User: How does a nanobody grip a patch of albonoursin synthase where prolines, alanines and aromatic rings lie among charges of both signs?

The target sequence is: MKFIELAEKRCSIRSFKPDPVPDVLLNEVLTAGSLAPTAKNLQPFQFIVVRAESGLDALSAAYPAPFLREAPVVIVVCVEAEKGWVRKRHDNKNYAEVDAAIAADHMTLAAADLGLGTCWIGAFDPGAVSEAMGLPDGVEPITMLPLGYPNMAGLAKIRKPLEDLVRYEHW

The starting nanobody is: QVQLQESGGGLVQPGGSLRLSCAASGSSSIIYGMGWYRQPPGKQREWVATIQTSGSSKYADSVKGRFAISRDNAKNTVYLQMNDLKPEDTAVYYCNADTDFDISWGQGTQVTVSS

Structure prediction before any mutation:
Amino acid sequence: MKFIELAEKRCSIRSFKPDPVPDVLLNEVLTAGSLAPTAKNLQPFQFIVVRAESGLDALSAAYPAPFLREAPVVIVVCVEAEKGWVRKRHDNKNYAEVDAAIAADHMTLAAADLGLGTCWIGAFDPGAVSEAMGLPDGVEPITMLPLGYPNMAGLAKIRKPLEDLVRYEHW
Amino acid sequence: QVQLQESGGGLVQPGGSLRLSCAASGSSSIIYGMGWYRQPPGKQREWVATIQTSGSSKYADSVKGRFAISRDNAKNTVYLQMNDLKPEDTAVYYCNADTDFDISWGQGTQVTVSS
Repeated sequence: MKFIELAEKRCSIRSFKPDPVPDVLLNEVLTAGSLAPTAKNLQPFQFIVVRAESGLDALSAAYPAPFLREAPVVIVVCVEAEKGWVRKRHDNKNYAEVDAAIAADHMTLAAADLGLGTCWIGAFDPGAVSEAMGLPDGVEPITMLPLGYPNMAGLAKIRKPLEDLVRYEHW
Repeated sequence: QVQLQESGGGLVQPGGSLRLSCAASGSSSIIYGMGWYRQPPGKQREWVATIQTSGSSKYADSVKGRFAISRDNAKNTVYLQMNDLKPEDTAVYYCNADTDFDISWGQGTQVTVSS
């Protein structure tokens, strides 16, 4: 499959079959995330794989979307901000969240390539998810990725025309 | 926007039954799924059961075999049949719906299980 075709195929899935995700496929998804580029190769992220009922119940209480509990696996992508690269010579921007977002998106693409579905969840209460997962100080969740076989067709993508997103030479 | 209204709560003795209803109105939006959550006195809200438009349902371990979630698509209504009720089932029960990227909530209905 050409990468553009994969990018077209990957979409947010909000209905999952109950079928378990085979360990080999889960490991391929996680491996794809681990291969993401990171600033100075610092890899300032951790992936929490949640598939026990107690953990899935806790996440569903923290982010009560019905489709979240339907997925057989949820990957909580966390950032360790203290381990991120900081642009100290200029504006002190910390790139850890950028690095973790790239890793998470690699996982969404790999899942779609394998015939799995994901949904990038960002509208959660970070305190509630941190409590549910027992996150230590300095570790923040940036997204949750329910993972499973889709029980819905992909939706057509609506995107701005490319010319509205591209500038040449300057702003 | 989908508006949700719960009903059917009340006071019941241990071992009794109640049927909660959650009626959805006010929108032609697609409802991907609906769920029941509860907040026991002095505790955090917890997940109870979910049902998708496909009819697929799931239950928390604490209610498996005692509670049944169902839906009537013609009435846009989801039900929670609660059997063999126990004092620990005492809570405010909330219905929600996943209709878009936003989740709509009902106002809640009180269930009290007391001898």

Expert: It has to cover nonpolar surface while finding partners for the polar groups it buries. All structures and outcomes here are computed predictions, untested by experiment. Numbering runs sequentially along each chain, without an antibody scheme.

Initially, the binder's CDR3 and framework meet the target's loop from Y63 to P66, while CDR2 reaches toward the target's E70 and N151.

User: Do the CDR3 substitutions D98->L and F101->M together leave predicted binding unchanged?

Expert: No, predicted binding goes down. The binder's D98 forms a salt bridge with the target's R14 and touches P66 and F67, while its F101 has no steady partner. Leucine cannot make that bridge, but the variant has no reliable placement, and neither substitution can be blamed alone. The starting design stays.

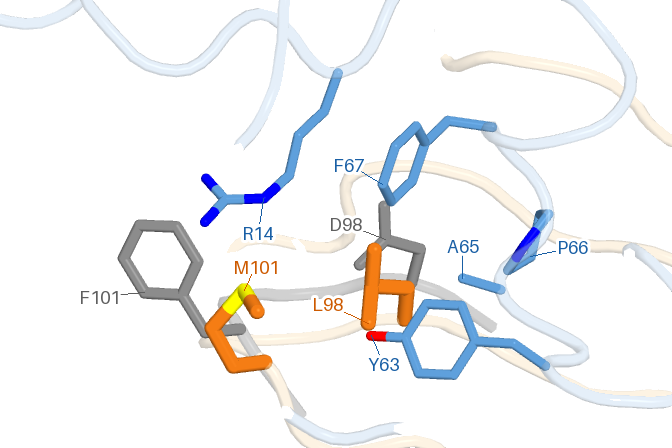
D98->L and F101->M near the target's R14, P66 and F67, with old side chains in gray, new ones in orange and target residues in blue. Throughout, dashed lines are the polar contacts of just the one model drawn; only those that persist from model to model count as bonds in the text.

User: Is the D98->F variant expected to bind less well than the starting design?

Expert: No, better binding is expected. The salt bridge goes, but the ring lies against the target's R14, A65 and F67, and the binder's I103 gains contact with the target's P64. An aromatic face probably suits both the flat end of arginine and the nonpolar neighbours. This becomes the best design so far.

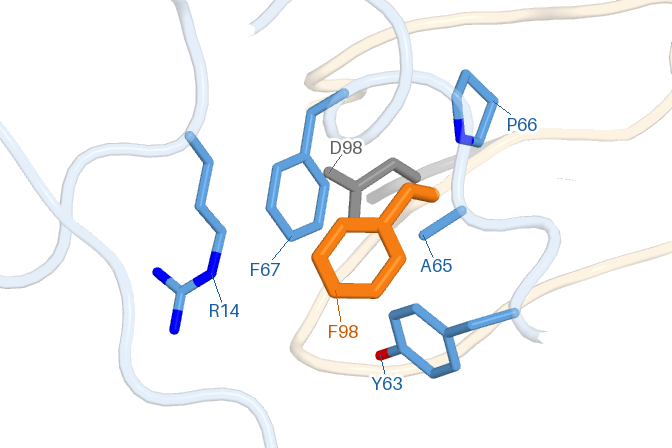
D98->F beside the target's R14, A65 and F67.

User: What's the predicted verdict on I103->M in CDR3?

Expert: Unfavorable: much weaker predicted binding. Isoleucine rests against the target's Y63, P64 and A65, whereas methionine leaves the complex uncertain. A compact, branched side chain may fit this loop better than a flexible one. I103 stays.

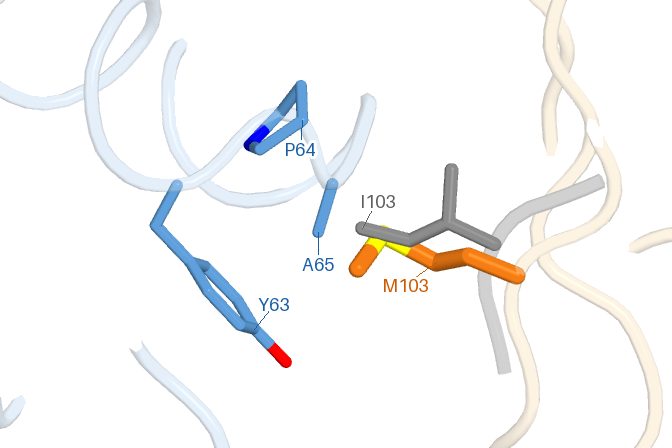
I103->M beside the target's Y63, P64 and A65.

User: Is G35->T in CDR1, with N96->D in CDR3, predicted to improve on the best design so far?

Expert: No, it is a large setback, with no dependable pose. The binder's G35 grazes the target's P66, and its N96 touches that proline and hydrogen-bonds to the backbone of P64. Threonine may crowd the proline, or aspartate may fail because it cannot donate a hydrogen bond. The causes cannot be separated, and both substitutions are dropped.

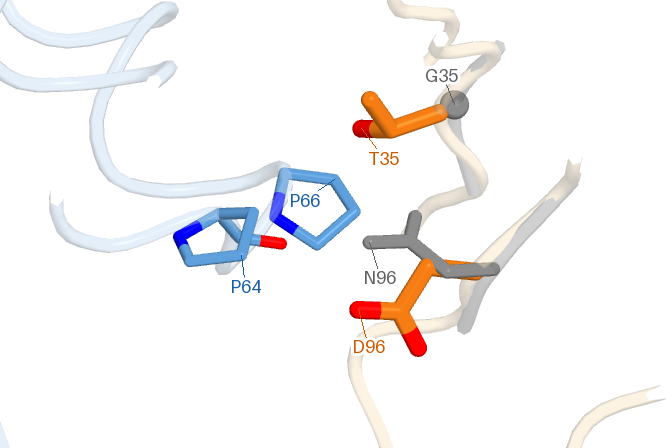
G35->T and N96->D, overlaid on the earlier design's pose, near the target's P64 and P66.

User: Does I103->W leave modelled binding unchanged?

Expert: No, modelled binding falls sharply. Isoleucine's fit against the target's Y63, P64 and A65 gives way to an uncertain placement. Taken with methionine, this suggests that shape matters here and hydrophobicity alone is insufficient. I103 stays again.

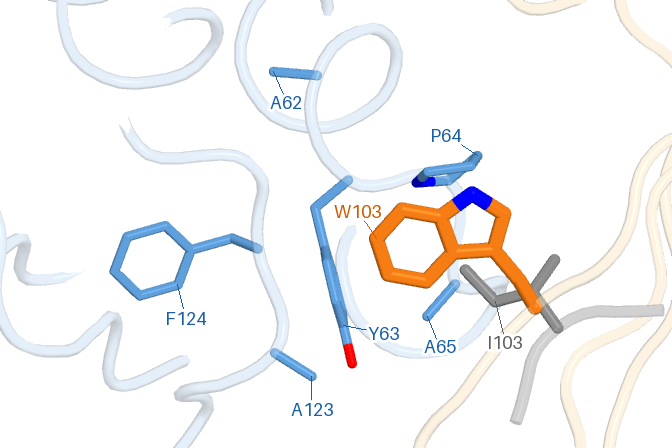
I103->W among the target's Y63, P64, A65 and F124.

User: Is weaker binding predicted for S54->G in CDR2?

Expert: No, comparable binding is predicted. The serine, hydrogen-bonded to the target's N151 in the starting design, now only brushes it, and glycine makes no steady contact. There is apparently little to lose. S54 is kept.

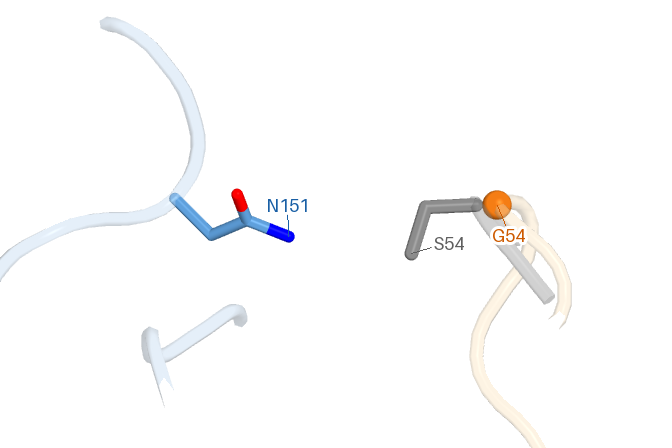
S54->G near the target's N151.

User: What's the computed verdict on F98->L?

Expert: Unfavorable: far weaker computed binding. Phenylalanine spans the target's R14, A65 and F67, while the leucine variant cannot be placed with confidence. Leucine is also nonpolar, so the ring's breadth and flatness probably matter. F98 stays.

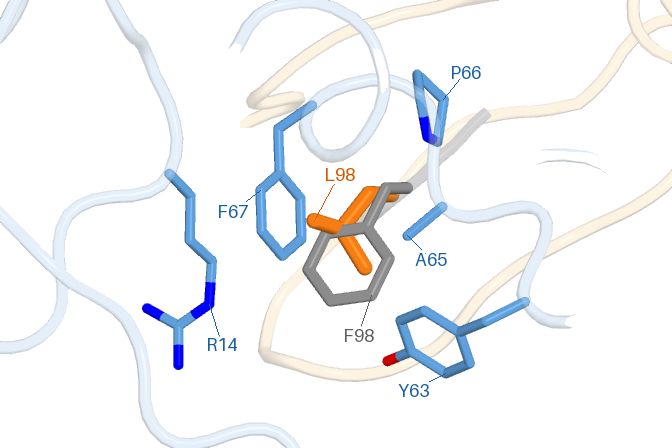
F98->L beside the target's R14, A65 and F67.

User: Is S56->M in CDR2, with T99->V in CDR3, a predicted improvement?

Expert: Yes, it is predicted to bind better. Neither original residue has a steady partner, nor does V99, but M56 reaches the target's P18. The binder's Q52 also gains a hydrogen bond to the target's S15, while its K58 loses contact with the target's R69. Covering the proline is a plausible benefit, though valine may contribute indirectly. Both substitutions enter the best design so far.

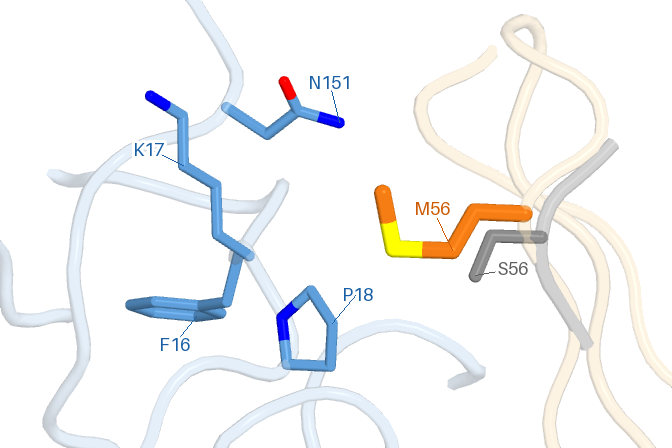
S56->M near the target's F16, K17, P18 and N151.

User: With those in place, does F98->L leave predicted binding unchanged?

Expert: No, predicted binding again drops steeply. Leucine retains contact with the target's F67 but loses R14 and A65, supporting the idea that it cannot cover what the ring does. F98 remains.

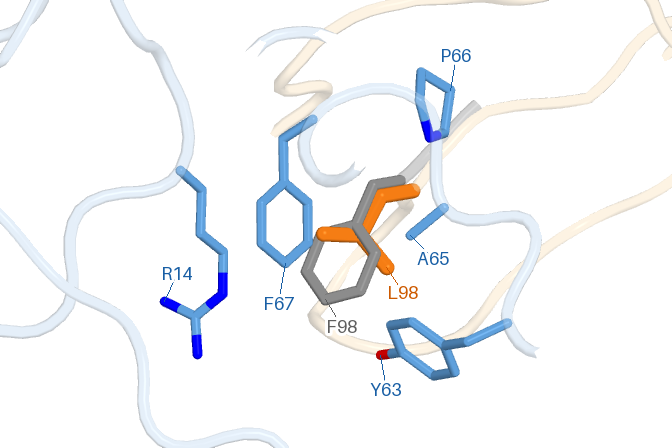
F98->L in the updated design, near the target's R14, A65 and F67.

User: Is the M56->R variant expected to bind less well than the best design so far?

Expert: Yes, weaker binding is expected. Both side chains touch the target's P18, so the contacts do not explain the difference. A charged tip may suit that nonpolar ring less well. M56 stays.

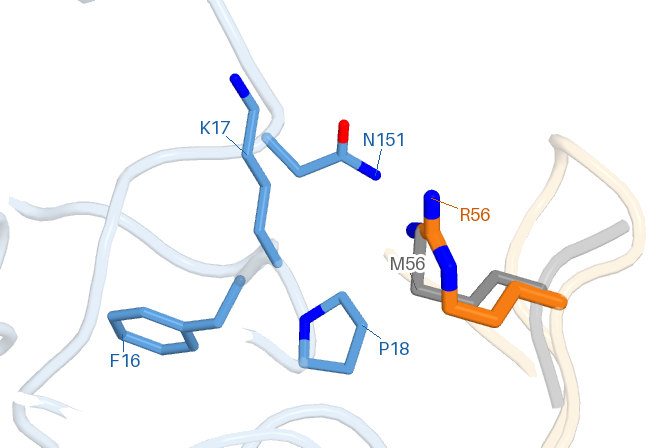
M56->R beside the target's P18 and K17.

User: What's the modelled verdict on Q52->E in CDR2?

Expert: Unfavorable: much weaker modelled binding. Glutamine by now hydrogen-bonds to the target's S15, E70 and N151 and to the backbone of F16. Glutamate loses these bonds and sets a negative charge against E70. The shapes are nearly identical, so repulsion and the missing amide donor are the likely causes. Q52 stays.

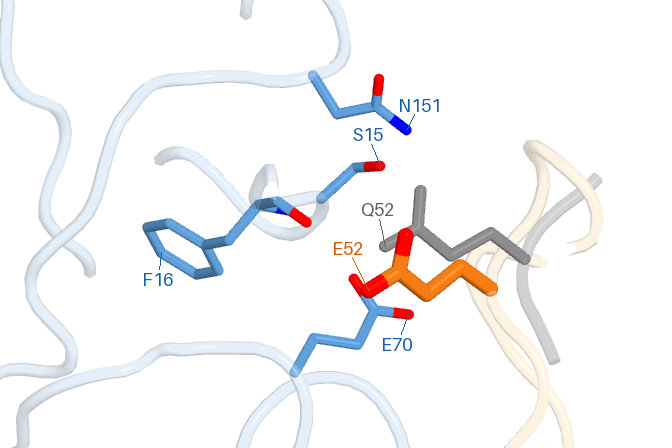
Q52->E among the target's S15, F16, E70 and N151.

User: Is S54->D predicted to improve on the best design so far?

Expert: Yes, an improvement is predicted. Where serine only skims the target's N151, aspartate hydrogen-bonds to it. A carboxylate is a good acceptor for the asparagine amide, which could explain why it helps when glycine makes little difference. D54 is carried forward.

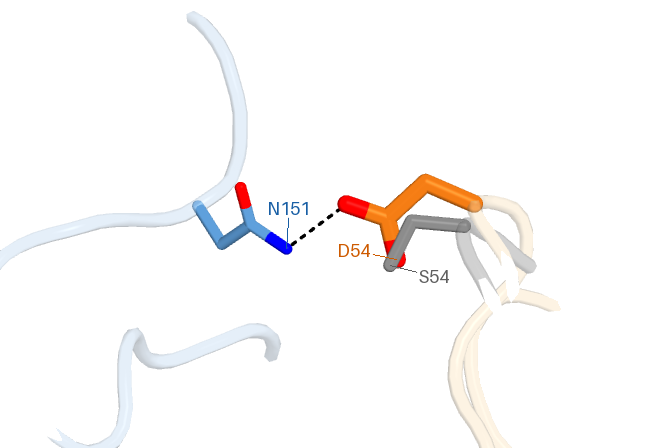
S54->D beside the target's N151.

User: Does M34->V in CDR1, together with Q52->H, leave computed binding unchanged?

Expert: No, computed binding goes far down. The binder's residue 34 grazes the target's P66 either way. Histidine keeps the contact with the target's E70 and the hydrogen bond to N151, but loses the bonds to S15, F16 and E70. The binder's W47 gains contact with the target's D57. The thinner network is a likely cause, though valine could share responsibility. Neither is kept.

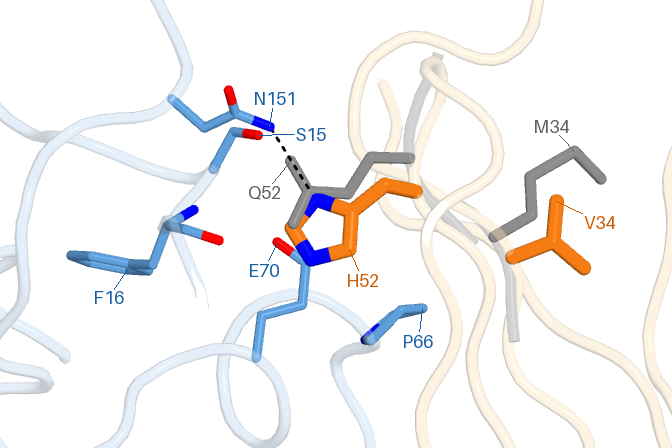
M34->V and Q52->H near the target's S15, F16, P66, E70 and N151.

User: Is weaker binding predicted for F98->K with F101->R?

Expert: Yes, much weaker binding is predicted, and the pose becomes unreliable. Both binder rings now touch the target's R14, with F98 also covering A65 and F67. The substitutions remove the rings and bring positive charges toward that arginine; either effect could hurt. Both phenylalanines stay.

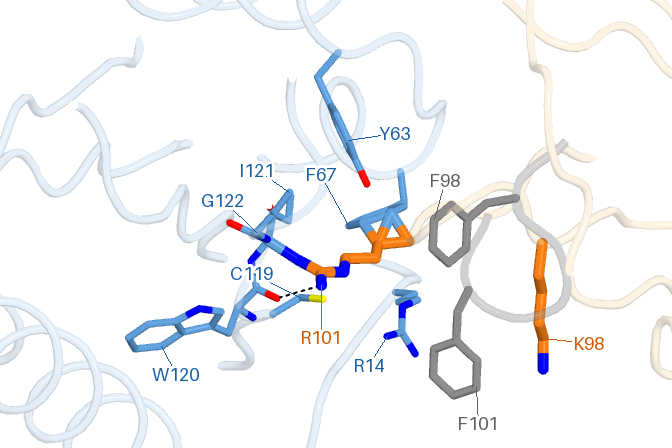
F98->K and F101->R near the target's R14, Y63 and F67.

User: What's the predicted verdict on M34->F in CDR1 with A97->V in CDR3?

Expert: Favorable: stronger predicted binding. F34 only brushes the target's P66, as methionine does, and V97 adds a faint touch there that alanine lacks. Elsewhere, the binder's Y32 gains contact with the target's S15, and its K58 with P18 and E70, while its Q52 loses the hydrogen bond to E70. The larger side chains may reposition the binder's loops, but neither can be credited alone. Both join the best design so far.

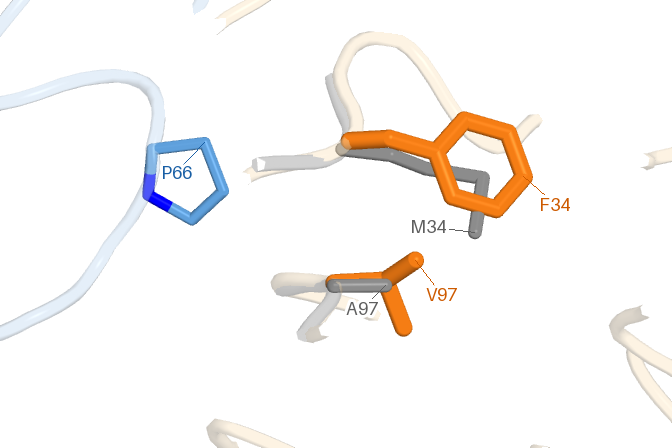
M34->F and A97->V near the target's P66.

User: Is Q52->H on its own predicted to be an improvement?

Expert: No, it is predicted to be far worse. Histidine keeps the hydrogen bonds to the target's S15 and N151, but loses the F16 backbone bond and the E70 contact. The binder's Y32 leaves the target's S15, its K58 trades P18 for R69, and its W47 gains D57 and S60, suggesting a shifted fit. Every replacement for Q52 loses the F16 bond, so glutamine's flexible amide may be especially well placed. Q52 stays.

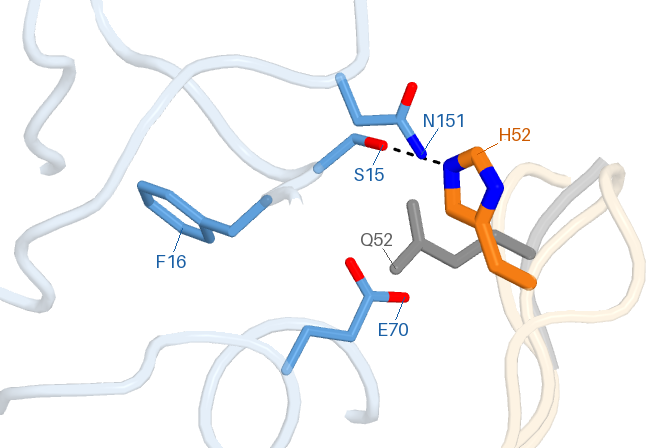
Q52->H among the target's S15, F16, E70 and N151.

User: Which design comes out best overall?

Expert: The one carrying M34->F, S54->D, S56->M, A97->V, D98->F and T99->V. It is predicted to bind far better than the start, with a confidently modelled interface.

Its sequence is: QVQLQESGGGLVQPGGSLRLSCAASGSSSIIYGFGWYRQPPGKQREWVATIQTDGMSKYADSVKGRFAISRDNAKNTVYLQMNDLKPEDTAVYYCNVFVDFDISWGQGTQVTVSS

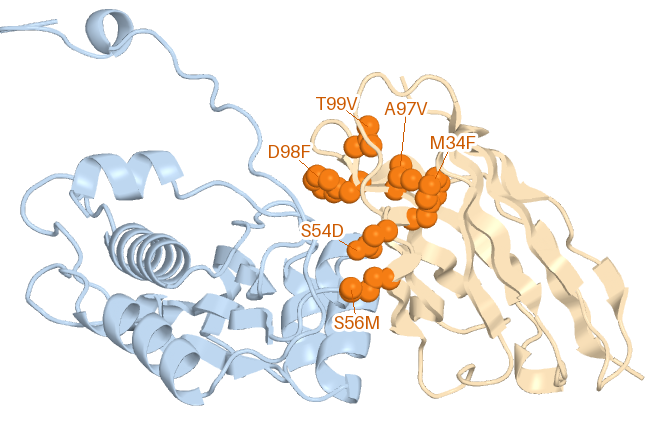
The final complex, with the target in pale blue, the binder in pale orange and side chains that differ from the start as orange spheres.

User: What does this target want from a binder?

Expert: The predictions favor close-fitting nonpolar side chains around the target's Y63 to F67: an aromatic ring at binder position 98, which also reaches R14, and a branched isoleucine at 103. The binder's Y37 and N96 hydrogen-bond to the target's P64 backbone, while its W105 and T50 cover the target's P64 and P66, though none of these is varied alone.

In CDR2, they favor glutamine at 52 for the target's S15, F16 and N151, aspartate at 54 for N151, and methionine over arginine at 56 for P18. The binder's F34 and V97 are supported only as a pair, as is V99 with M56.

They disfavor leucine at binder position 98, methionine or tryptophan at 103, glutamate or histidine at 52, threonine at 35 combined with aspartate at 96, and paired positive charges near the target's R14.